The target is a YdhG-like domain-containing protein from Eubacteriales.

Target sequence: MEKLRGLILDCSPDITEKISWGMATFVLNGNLVHFSSQKRHLGFHPTPSAIKAFADQLGEYSYSKGTVQFPYDKPMPYDPIRKMVLFRVEEQQKK

Starting nanobody, numbered sequentially along the chain: QVQLVESGGGSVQAGGSLRLSCAASGSISSLSLVGWFRQAPGKEREGVAALLLDGDETYYANSVKGRFTVSLDNAKNTVYLQMNSLKPEDTALYYCAAIAKDDDLDYEESGFDYWGQGTQVTVSA

The two are predicted to dock like this:
Amino acid sequence: MEKLRGLILDCSPDITEKISWGMATFVLNGNLVHFSSQKRHLGFHPTPSAIKAFADQLGEYSYSKGTVQFPYDKPMPYDPIRKMVLFRVEEQQKK
Amino acid sequence: QVQLVESGGGSVQAGGSLRLSCAASGSISSLSLVGWFRQAPGKEREGVAALLLDGDETYYANSVKGRFTVSLDNAKNTVYLQMNSLKPEDTALYYCAAIAKDDDLDYEESGFDYWGQGTQVTVSA
Repeated sequence: MEKLRGLILDCSPDITEKISWGMATFVLNGNLVHFSSQKRHLGFHPTPSAIKAFADQLGEYSYSKGTVQFPYDKPMPYDPIRKMVLFRVEEQQKK
Repeated sequence: QVQLVESGGGSVQAGGSLRLSCAASGSISSLSLVGWFRQAPGKEREGVAALLLDGDETYYANSVKGRFTVSLDNAKNTVYLQMNSLKPEDTALYYCAAIAKDDDLDYEESGFDYWGQGTQVTVSA
């Protein structure tokens, strides 16, 4: 969790952090991304636009319109995550 | 259109338990997220617990983790909030709220499309 938190914060100096619904919530001109600890996976919430843009890079991971599941028994895919966060940063900066 | 009806509120002594129910009119499959907010006297409304209906995810405010459990009975179109080890600070009006499946997931209060009327929970010391 702390490595993921650091990775997200490093994507822009303008990102701030809060806790909402017990989830780590990252903010840049509105909510940017969330992540939550679930029983057997990390829930990552980069919004539907990021999931749609990066769907072909999500491979075997389960995803829905707005969420991606990263099982704890598999390596964390830090590079796709970074790309999705950077994509979201760009979207929020254009608001 | 979806209507949400809460039930199960009441008064209980500290350490007790209550189960709240949120019955959805129509098909619960039209919702992506169902959650519970609460508002204590003189305080702002806060998110308490939520269930992502198309995923295996639940969310809990840190103040209720380990004590509250949200669950779904799909056959009854009903989401439950089991509240255990209740404390006086849990006293509040509890609201069921939901996000439509075709809407973006926005966990802020303003992002919820449907709201119940609320059910009172009172926990005595």

All structures and binding changes described here are computed predictions, not measurements.

## Variant 1

Mutating the binder's phenylalanine 112 to histidine weakens predicted binding. Phe112, in the CDR3 loop, rests against the target's Trp21, whereas histidine finds no stable contact. Its smaller, more polar ring is probably a poorer partner for the broad face of tryptophan. The starting design remains the parent sequence, on which the next variant is built.

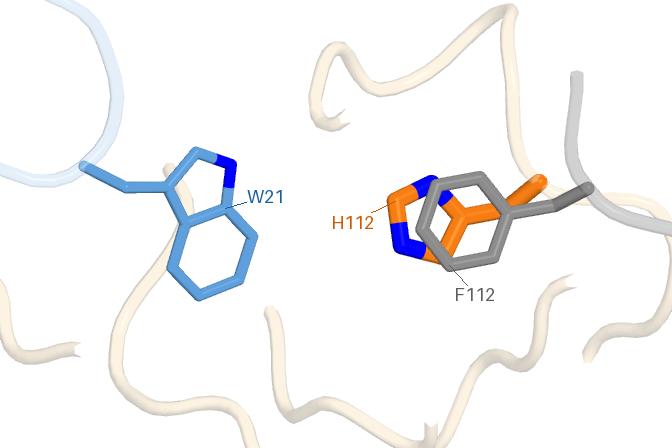
Phenylalanine 112 to histidine, with the old side chain in gray, the new one in orange and target Trp21 in blue. Throughout, dashed lines are the polar contacts of just the one model drawn; a bond that most other predictions lack is treated as absent in the text.

## Variant 2

With alanine 50 to proline and tyrosine 59 to tryptophan, both in CDR2, the prediction is much weaker binding. In the parent sequence, Ala50 touches target Trp21, and Tyr59 lies against target Met23, Ser36 and His45. The variant cannot be placed reliably on the target, so contacts cannot explain the loss or assign it to either mutation. Both are discarded.

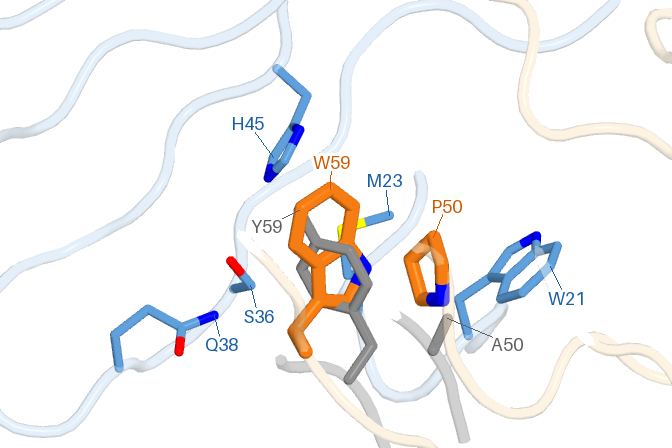
Alanine 50 to proline and tyrosine 59 to tryptophan, with target Trp21, Met23, Ser36, Gln38 and His45.

## Variant 3

According to the model, glycine 55 to methionine in CDR2 increases binding. Gly55 only grazes target Gln69. Methionine reaches across target Ser62, Tyr63, Ser64, Thr67 and Gln69, and its backbone hydrogen-bonds to Gln69. Elsewhere, binder Glu57 gains a hydrogen bond to that same glutamine, and binder Asp104 forms a salt bridge with target Lys65. The long, flexible side chain appears to cover previously unused surface. This variant becomes the parent sequence.

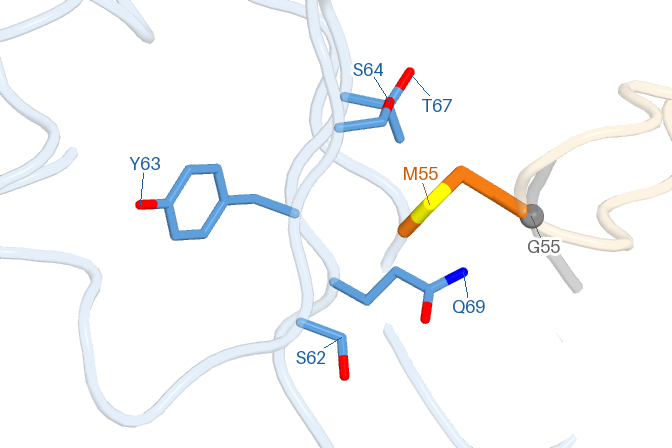
Glycine 55 to methionine, with target Ser62, Tyr63, Ser64, Thr67 and Gln69.

## Variant 4

Think of methionine 55 to leucine, paired with tyrosine 107 to phenylalanine in CDR3, as neutral for predicted binding. Leucine keeps methionine's contacts except target Ser62. Phenylalanine gives up the hydrogen bond to target His45 but packs against that residue and Trp21, as well as Met23 and His34. Both mutations may be harmless, or their effects may cancel. Neither is carried forward.

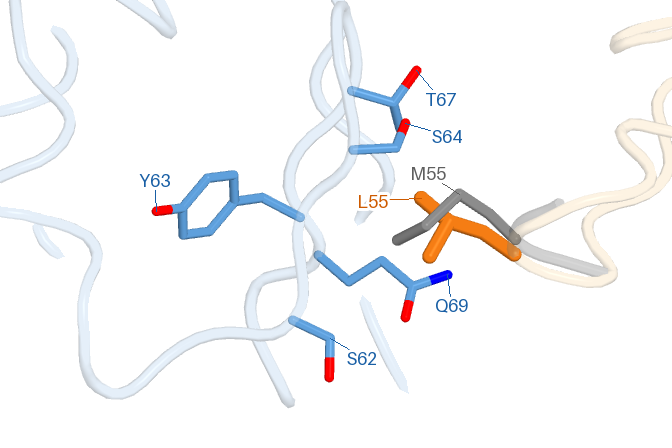
Methionine 55 to leucine, with target Ser62, Tyr63, Ser64, Thr67 and Gln69.

## Variant 5

The computed outcome of alanine 100 to proline is no real change in binding. Neither residue makes lasting contact with the target, and CDR3 seems to tolerate a more constrained backbone here. The parent sequence keeps alanine.

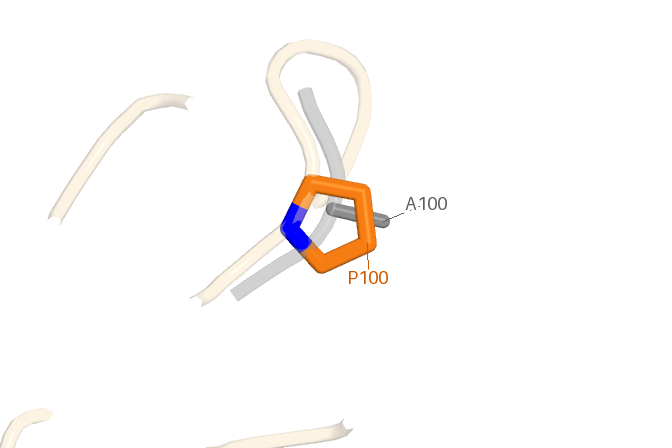
Alanine 100 to proline, with no target residue near enough to draw.

## Variant 6

For leucine 52 to glycine in CDR2 with aspartate 113 to serine in CDR3, predicted binding improves on the parent sequence. Leu52 touches target Thr67 and glycine does not, while position 113 has no steady partner before or after. The contacts therefore do not explain the gain, and neither mutation can be credited alone. Both join Met55 in the parent sequence.

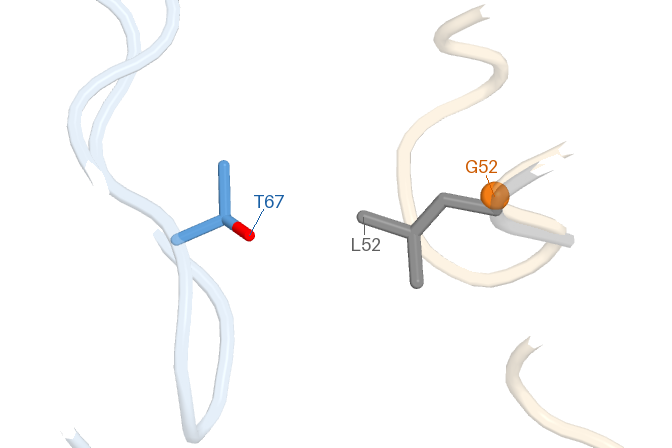
Leucine 52 to glycine, with target Thr67.

## Variant 7

After tyrosine 59 to aspartate, modelled binding deteriorates sharply. The tyrosine spans target Met23, Ser36 and His45, while aspartate touches Trp21 and Ser36. New contacts appear elsewhere, but binder Met55 loses its backbone bond to target Gln69, and binder Tyr107 loses its packing on target Met23. A short, charged side chain probably suits this partly nonpolar patch poorly and unsettles its neighbours. Tyr59 stays.

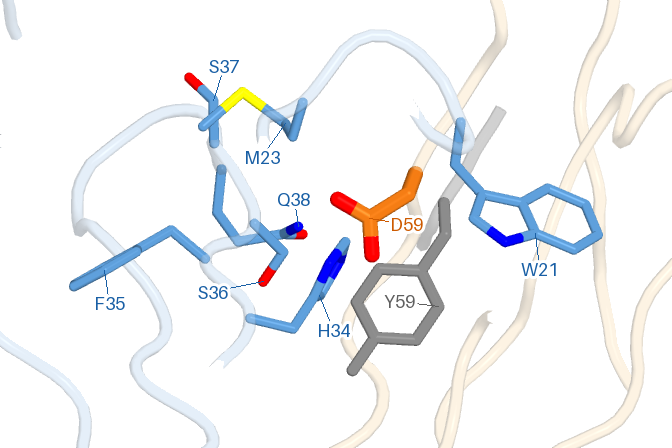
Tyrosine 59 to aspartate, with target residues including Trp21, Met23 and Ser36.

## Variant 8

For tyrosine 107 to isoleucine with phenylalanine 112 to tyrosine, the prediction is greatly weakened binding. Isoleucine contacts target Trp21 and Met23 but no longer reaches His34 or His45, and Tyr112 only brushes Trp21. A backbone bond from binder Tyr60 to target Trp21 also disappears, as does the salt bridge from binder Glu108 to target Lys18. Losing a ring at 107 and adding a hydroxyl at 112 could each contribute. Neither mutation is kept.

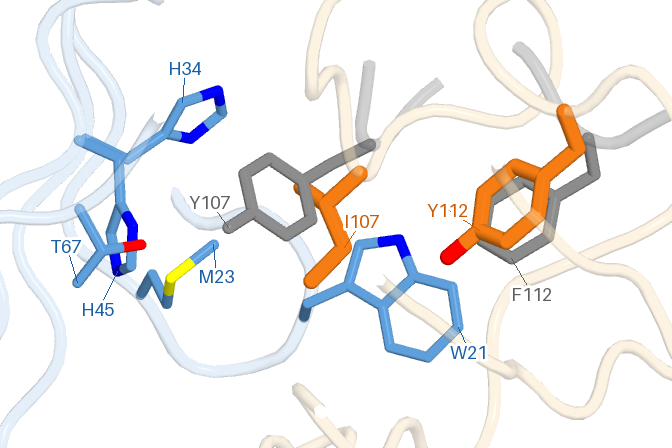
Tyrosine 107 to isoleucine and phenylalanine 112 to tyrosine, with target Trp21, Met23, His34 and His45.

## Variant 9

According to the model, methionine 55 to glycine with tyrosine 107 to phenylalanine greatly decreases binding. Glycine abandons the target patch around Tyr63 and Gln69. Phe107 packs against target Trp21, Met23 and His45, but lacks the His34 contact and the His45 hydrogen bond. Since Phe107 is tolerated alongside leucine in variant 4, the missing side chain at 55 is the likelier cause. The parent sequence stands.

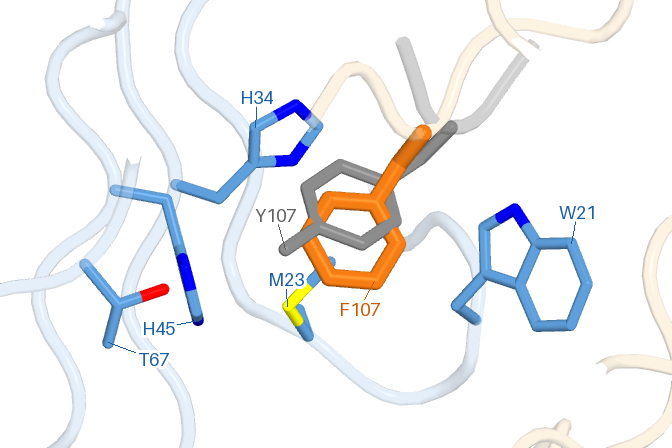
Tyrosine 107 to phenylalanine, with target Trp21, Met23, His34 and His45.

## Variant 10

Think of tyrosine 107 to tryptophan as a neutral mutation for predicted binding. Tryptophan retains the backbone bond to target Trp21 and the packing against Met23 and His34, trading the His45 contacts for packing on Trp21. The site seems to accept another aromatic ring, even without a hydrogen bond to His45. With no gain, the parent sequence is unchanged.

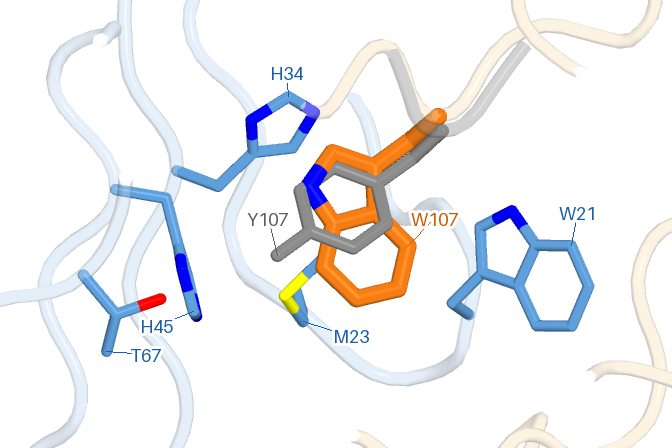
Tyrosine 107 to tryptophan, with target Trp21, Met23, His34 and His45.

## Variant 11

The expected outcome of aspartate 102 to serine with tyrosine 107 to proline, both in CDR3, is a large loss of binding. Serine lacks Asp102's backbone hydrogen bond to target Lys65. Proline still touches target Met23 and His34 but loses His45, and binder Tyr60 loses its backbone bond to target Gly22. Proline may reshape the loop as well as removing the aromatic ring, though the two mutations cannot be separated here. Both are dropped.

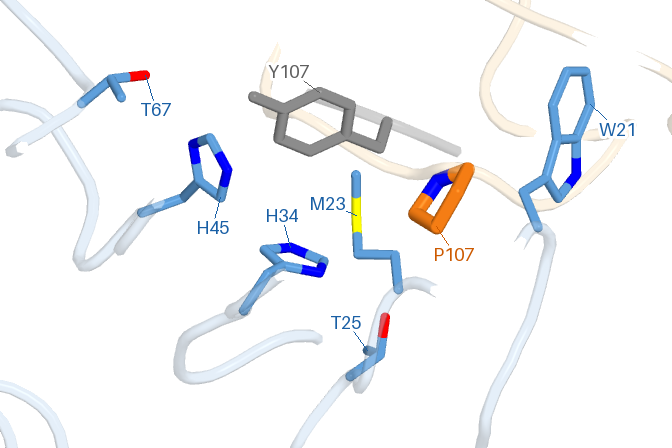
Tyrosine 107 to proline, with target residues including Trp21, Met23, His34 and His45.

## Variant 12

For glycine 52 to leucine with methionine 55 to glycine, predicted binding falls far below that of the parent sequence. These mutations restore the starting CDR2. Leucine only skims target His45 and Thr67, glycine keeps just a trace of contact with Gln69, and binder Glu57 loses its bond to that glutamine. As in variant 9, the loss is consistent with a need for a substantial side chain at 55. Gly52 and Met55 remain.

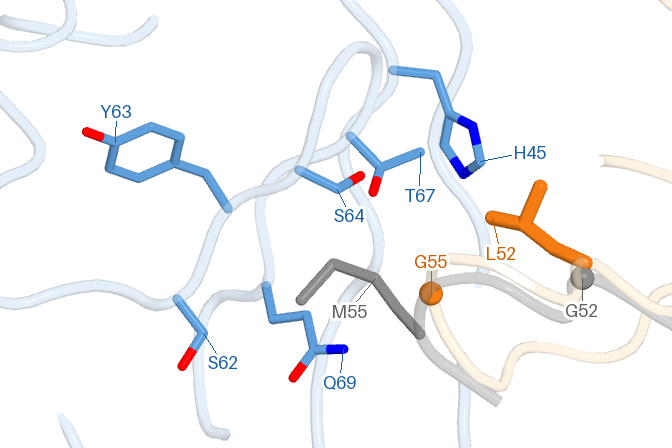
Glycine 52 to leucine and methionine 55 to glycine, with target His45, Ser62 to Ser64, Thr67 and Gln69.

## Variant 13

After phenylalanine 112 to glutamine, computed binding deteriorates. Like histidine in variant 1, glutamine fails to hold the contact with target Trp21. Two polar replacements with the same result suggest that this tryptophan prefers a nonpolar neighbour, and Phe112 is retained.

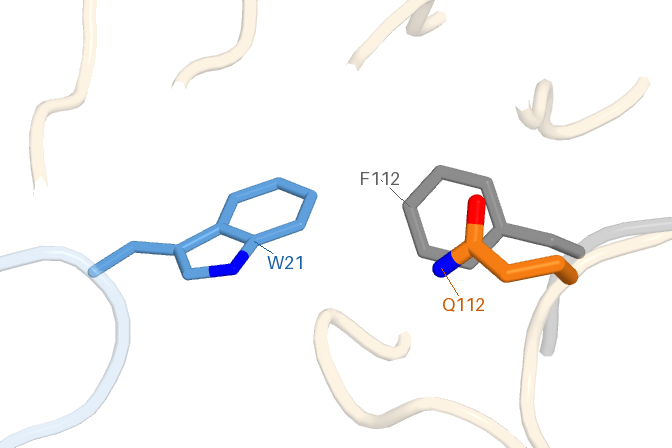
Phenylalanine 112 to glutamine, with target Trp21.

## Variant 14

For aspartate 54 to glycine in CDR2, the prediction is weaker binding. Asp54 sits against target Ser64 and hydrogen-bonds to it, while glycine does neither. The carboxylate, a good hydrogen-bond acceptor, plausibly anchors the loop next to binder Met55. The parent sequence keeps Asp54.

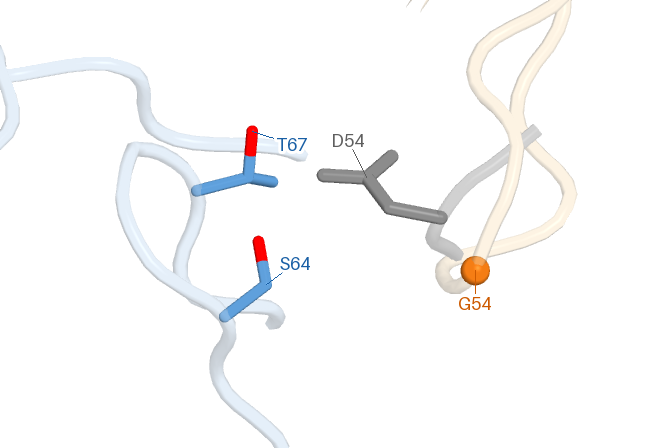
Aspartate 54 to glycine, with target Ser64 and Thr67.

## Variant 15

According to the model, glutamate 57 to glutamine with tyrosine 59 to histidine, both in CDR2, strongly decreases binding. Glu57 lies against target Gln38 and His41 and hydrogen-bonds to His41 and Gln69, whereas glutamine bonds to Thr67 instead. His59 keeps target Met23 but loses Ser36 and His45. These modest chemical changes seem to disturb both a polar network and ring packing, though the share due to each is unknown. Neither is kept.

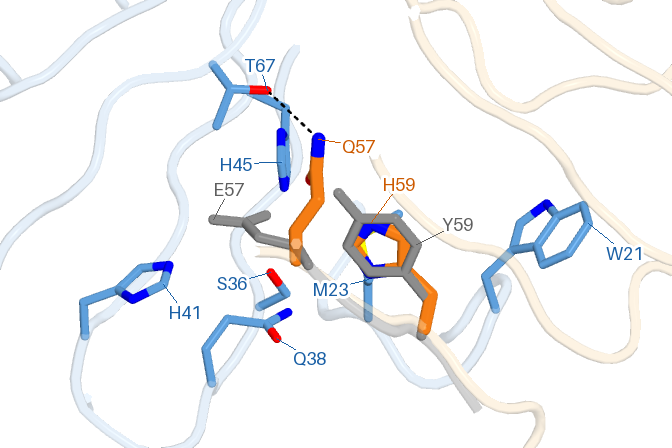
Glutamate 57 to glutamine and tyrosine 59 to histidine, with target residues including Met23, Ser36, Gln38, His41, His45 and Thr67.

## Variant 16

Think of aspartate 102 to glycine as a downgrade to predicted binding. The backbone hydrogen bond to target Lys65 disappears, as it does with serine in variant 11. Both replacements still have the backbone atoms to make it, so aspartate may help position the loop, perhaps through attraction to the positively charged lysine. Asp102 stays.

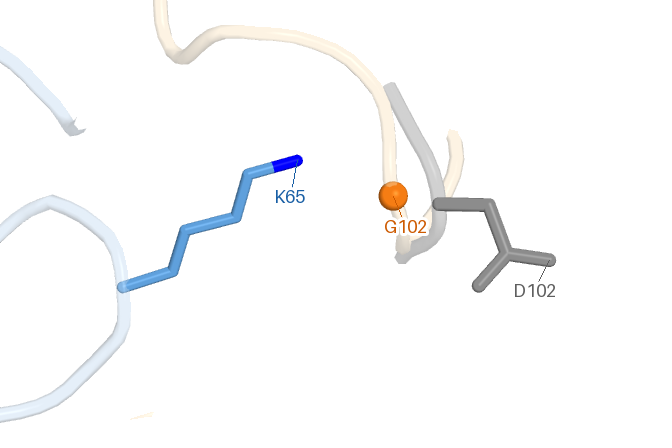
Aspartate 102 to glycine, with target Lys65.

## Variant 17

The predicted outcome of tyrosine 107 to phenylalanine on its own is a gain in binding. Removing the hydroxyl costs the hydrogen bond to target His45, but the ring still packs against Met23, His34 and His45 and now also against Trp21. The backbone bond to Trp21 persists, and binder Asp104 gains contact with target Pro48.

A less polar ring of similar size probably fits this site more closely. Tryptophan in variant 10 also reaches target Trp21 but gives up His45 altogether, which may be why it is only neutral. In variants 4 and 9, the accompanying mutations at 55 may mask phenylalanine's benefit. Phe107 is carried forward.

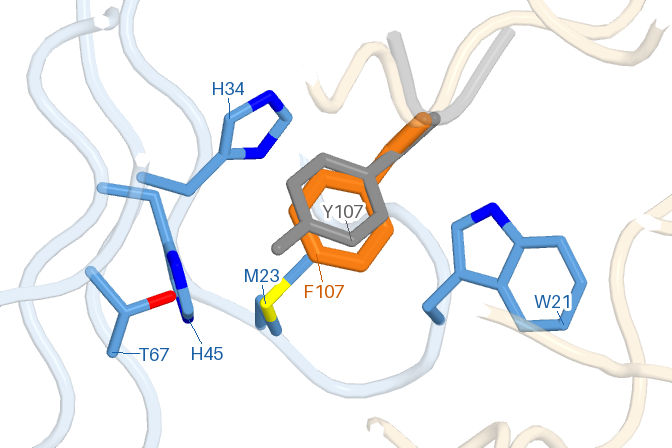
Tyrosine 107 to phenylalanine, with target Trp21, Met23, His34 and His45.

## The final design

Variant 17 is the best design overall, combining leucine 52 to glycine, glycine 55 to methionine, tyrosine 107 to phenylalanine and aspartate 113 to serine. It is predicted to bind far better than the starting nanobody, with moderate confidence in the modelled interface.

Final sequence: QVQLVESGGGSVQAGGSLRLSCAASGSISSLSLVGWFRQAPGKEREGVAALGLDMDETYYANSVKGRFTVSLDNAKNTVYLQMNSLKPEDTALYYCAAIAKDDDLDFEESGFSYWGQGTQVTVSA

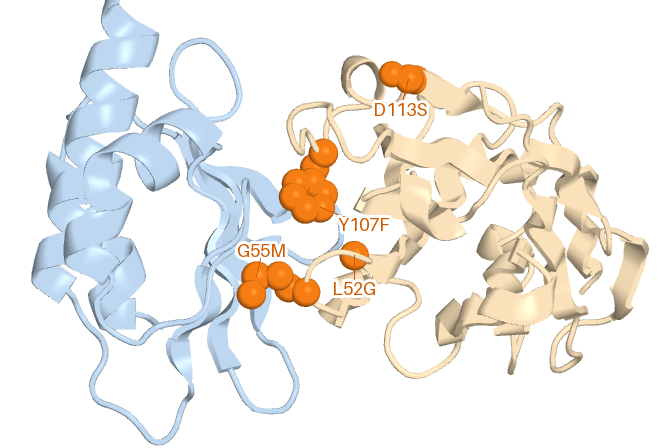
The final complex, with the target in pale blue, the binder in pale orange and side chains that differ from the start as orange spheres.

## What this target wants from a binder

The predictions favor nonpolar and aromatic packing around target Trp21, Met23, His34 and His45. On the binder, Phe37, Ala50, Phe107 and Phe112 surround the tryptophan, Tyr60 pairs with the target backbone, and Tyr59 covers the adjacent surface. Position 107 does best with phenylalanine and tolerates tyrosine or tryptophan. At a second patch, around target Tyr63 and Gln69, the predictions favor a sizeable hydrophobic side chain such as methionine at binder position 55. Gly52 and Ser113 are favored as a pair, for reasons the contacts do not reveal.

The modelled interface also has polar anchors, made by acidic binder residues: Asp54 with target Ser64, Glu57 with target His41, His45 and Gln69, Asp102 and Asp104 with target Lys65, and Glu108 with target Lys18. Of these, only Asp54 and Asp102 are tested alone.

The predictions disfavor histidine or glutamine at binder position 112, aspartate at 59, and glycine at 54, 55 or 102. Nonaromatic residues at 107, proline at 50, glutamine at 57 and other rings at 59 or 112 also look best avoided, although that evidence comes only from paired mutations.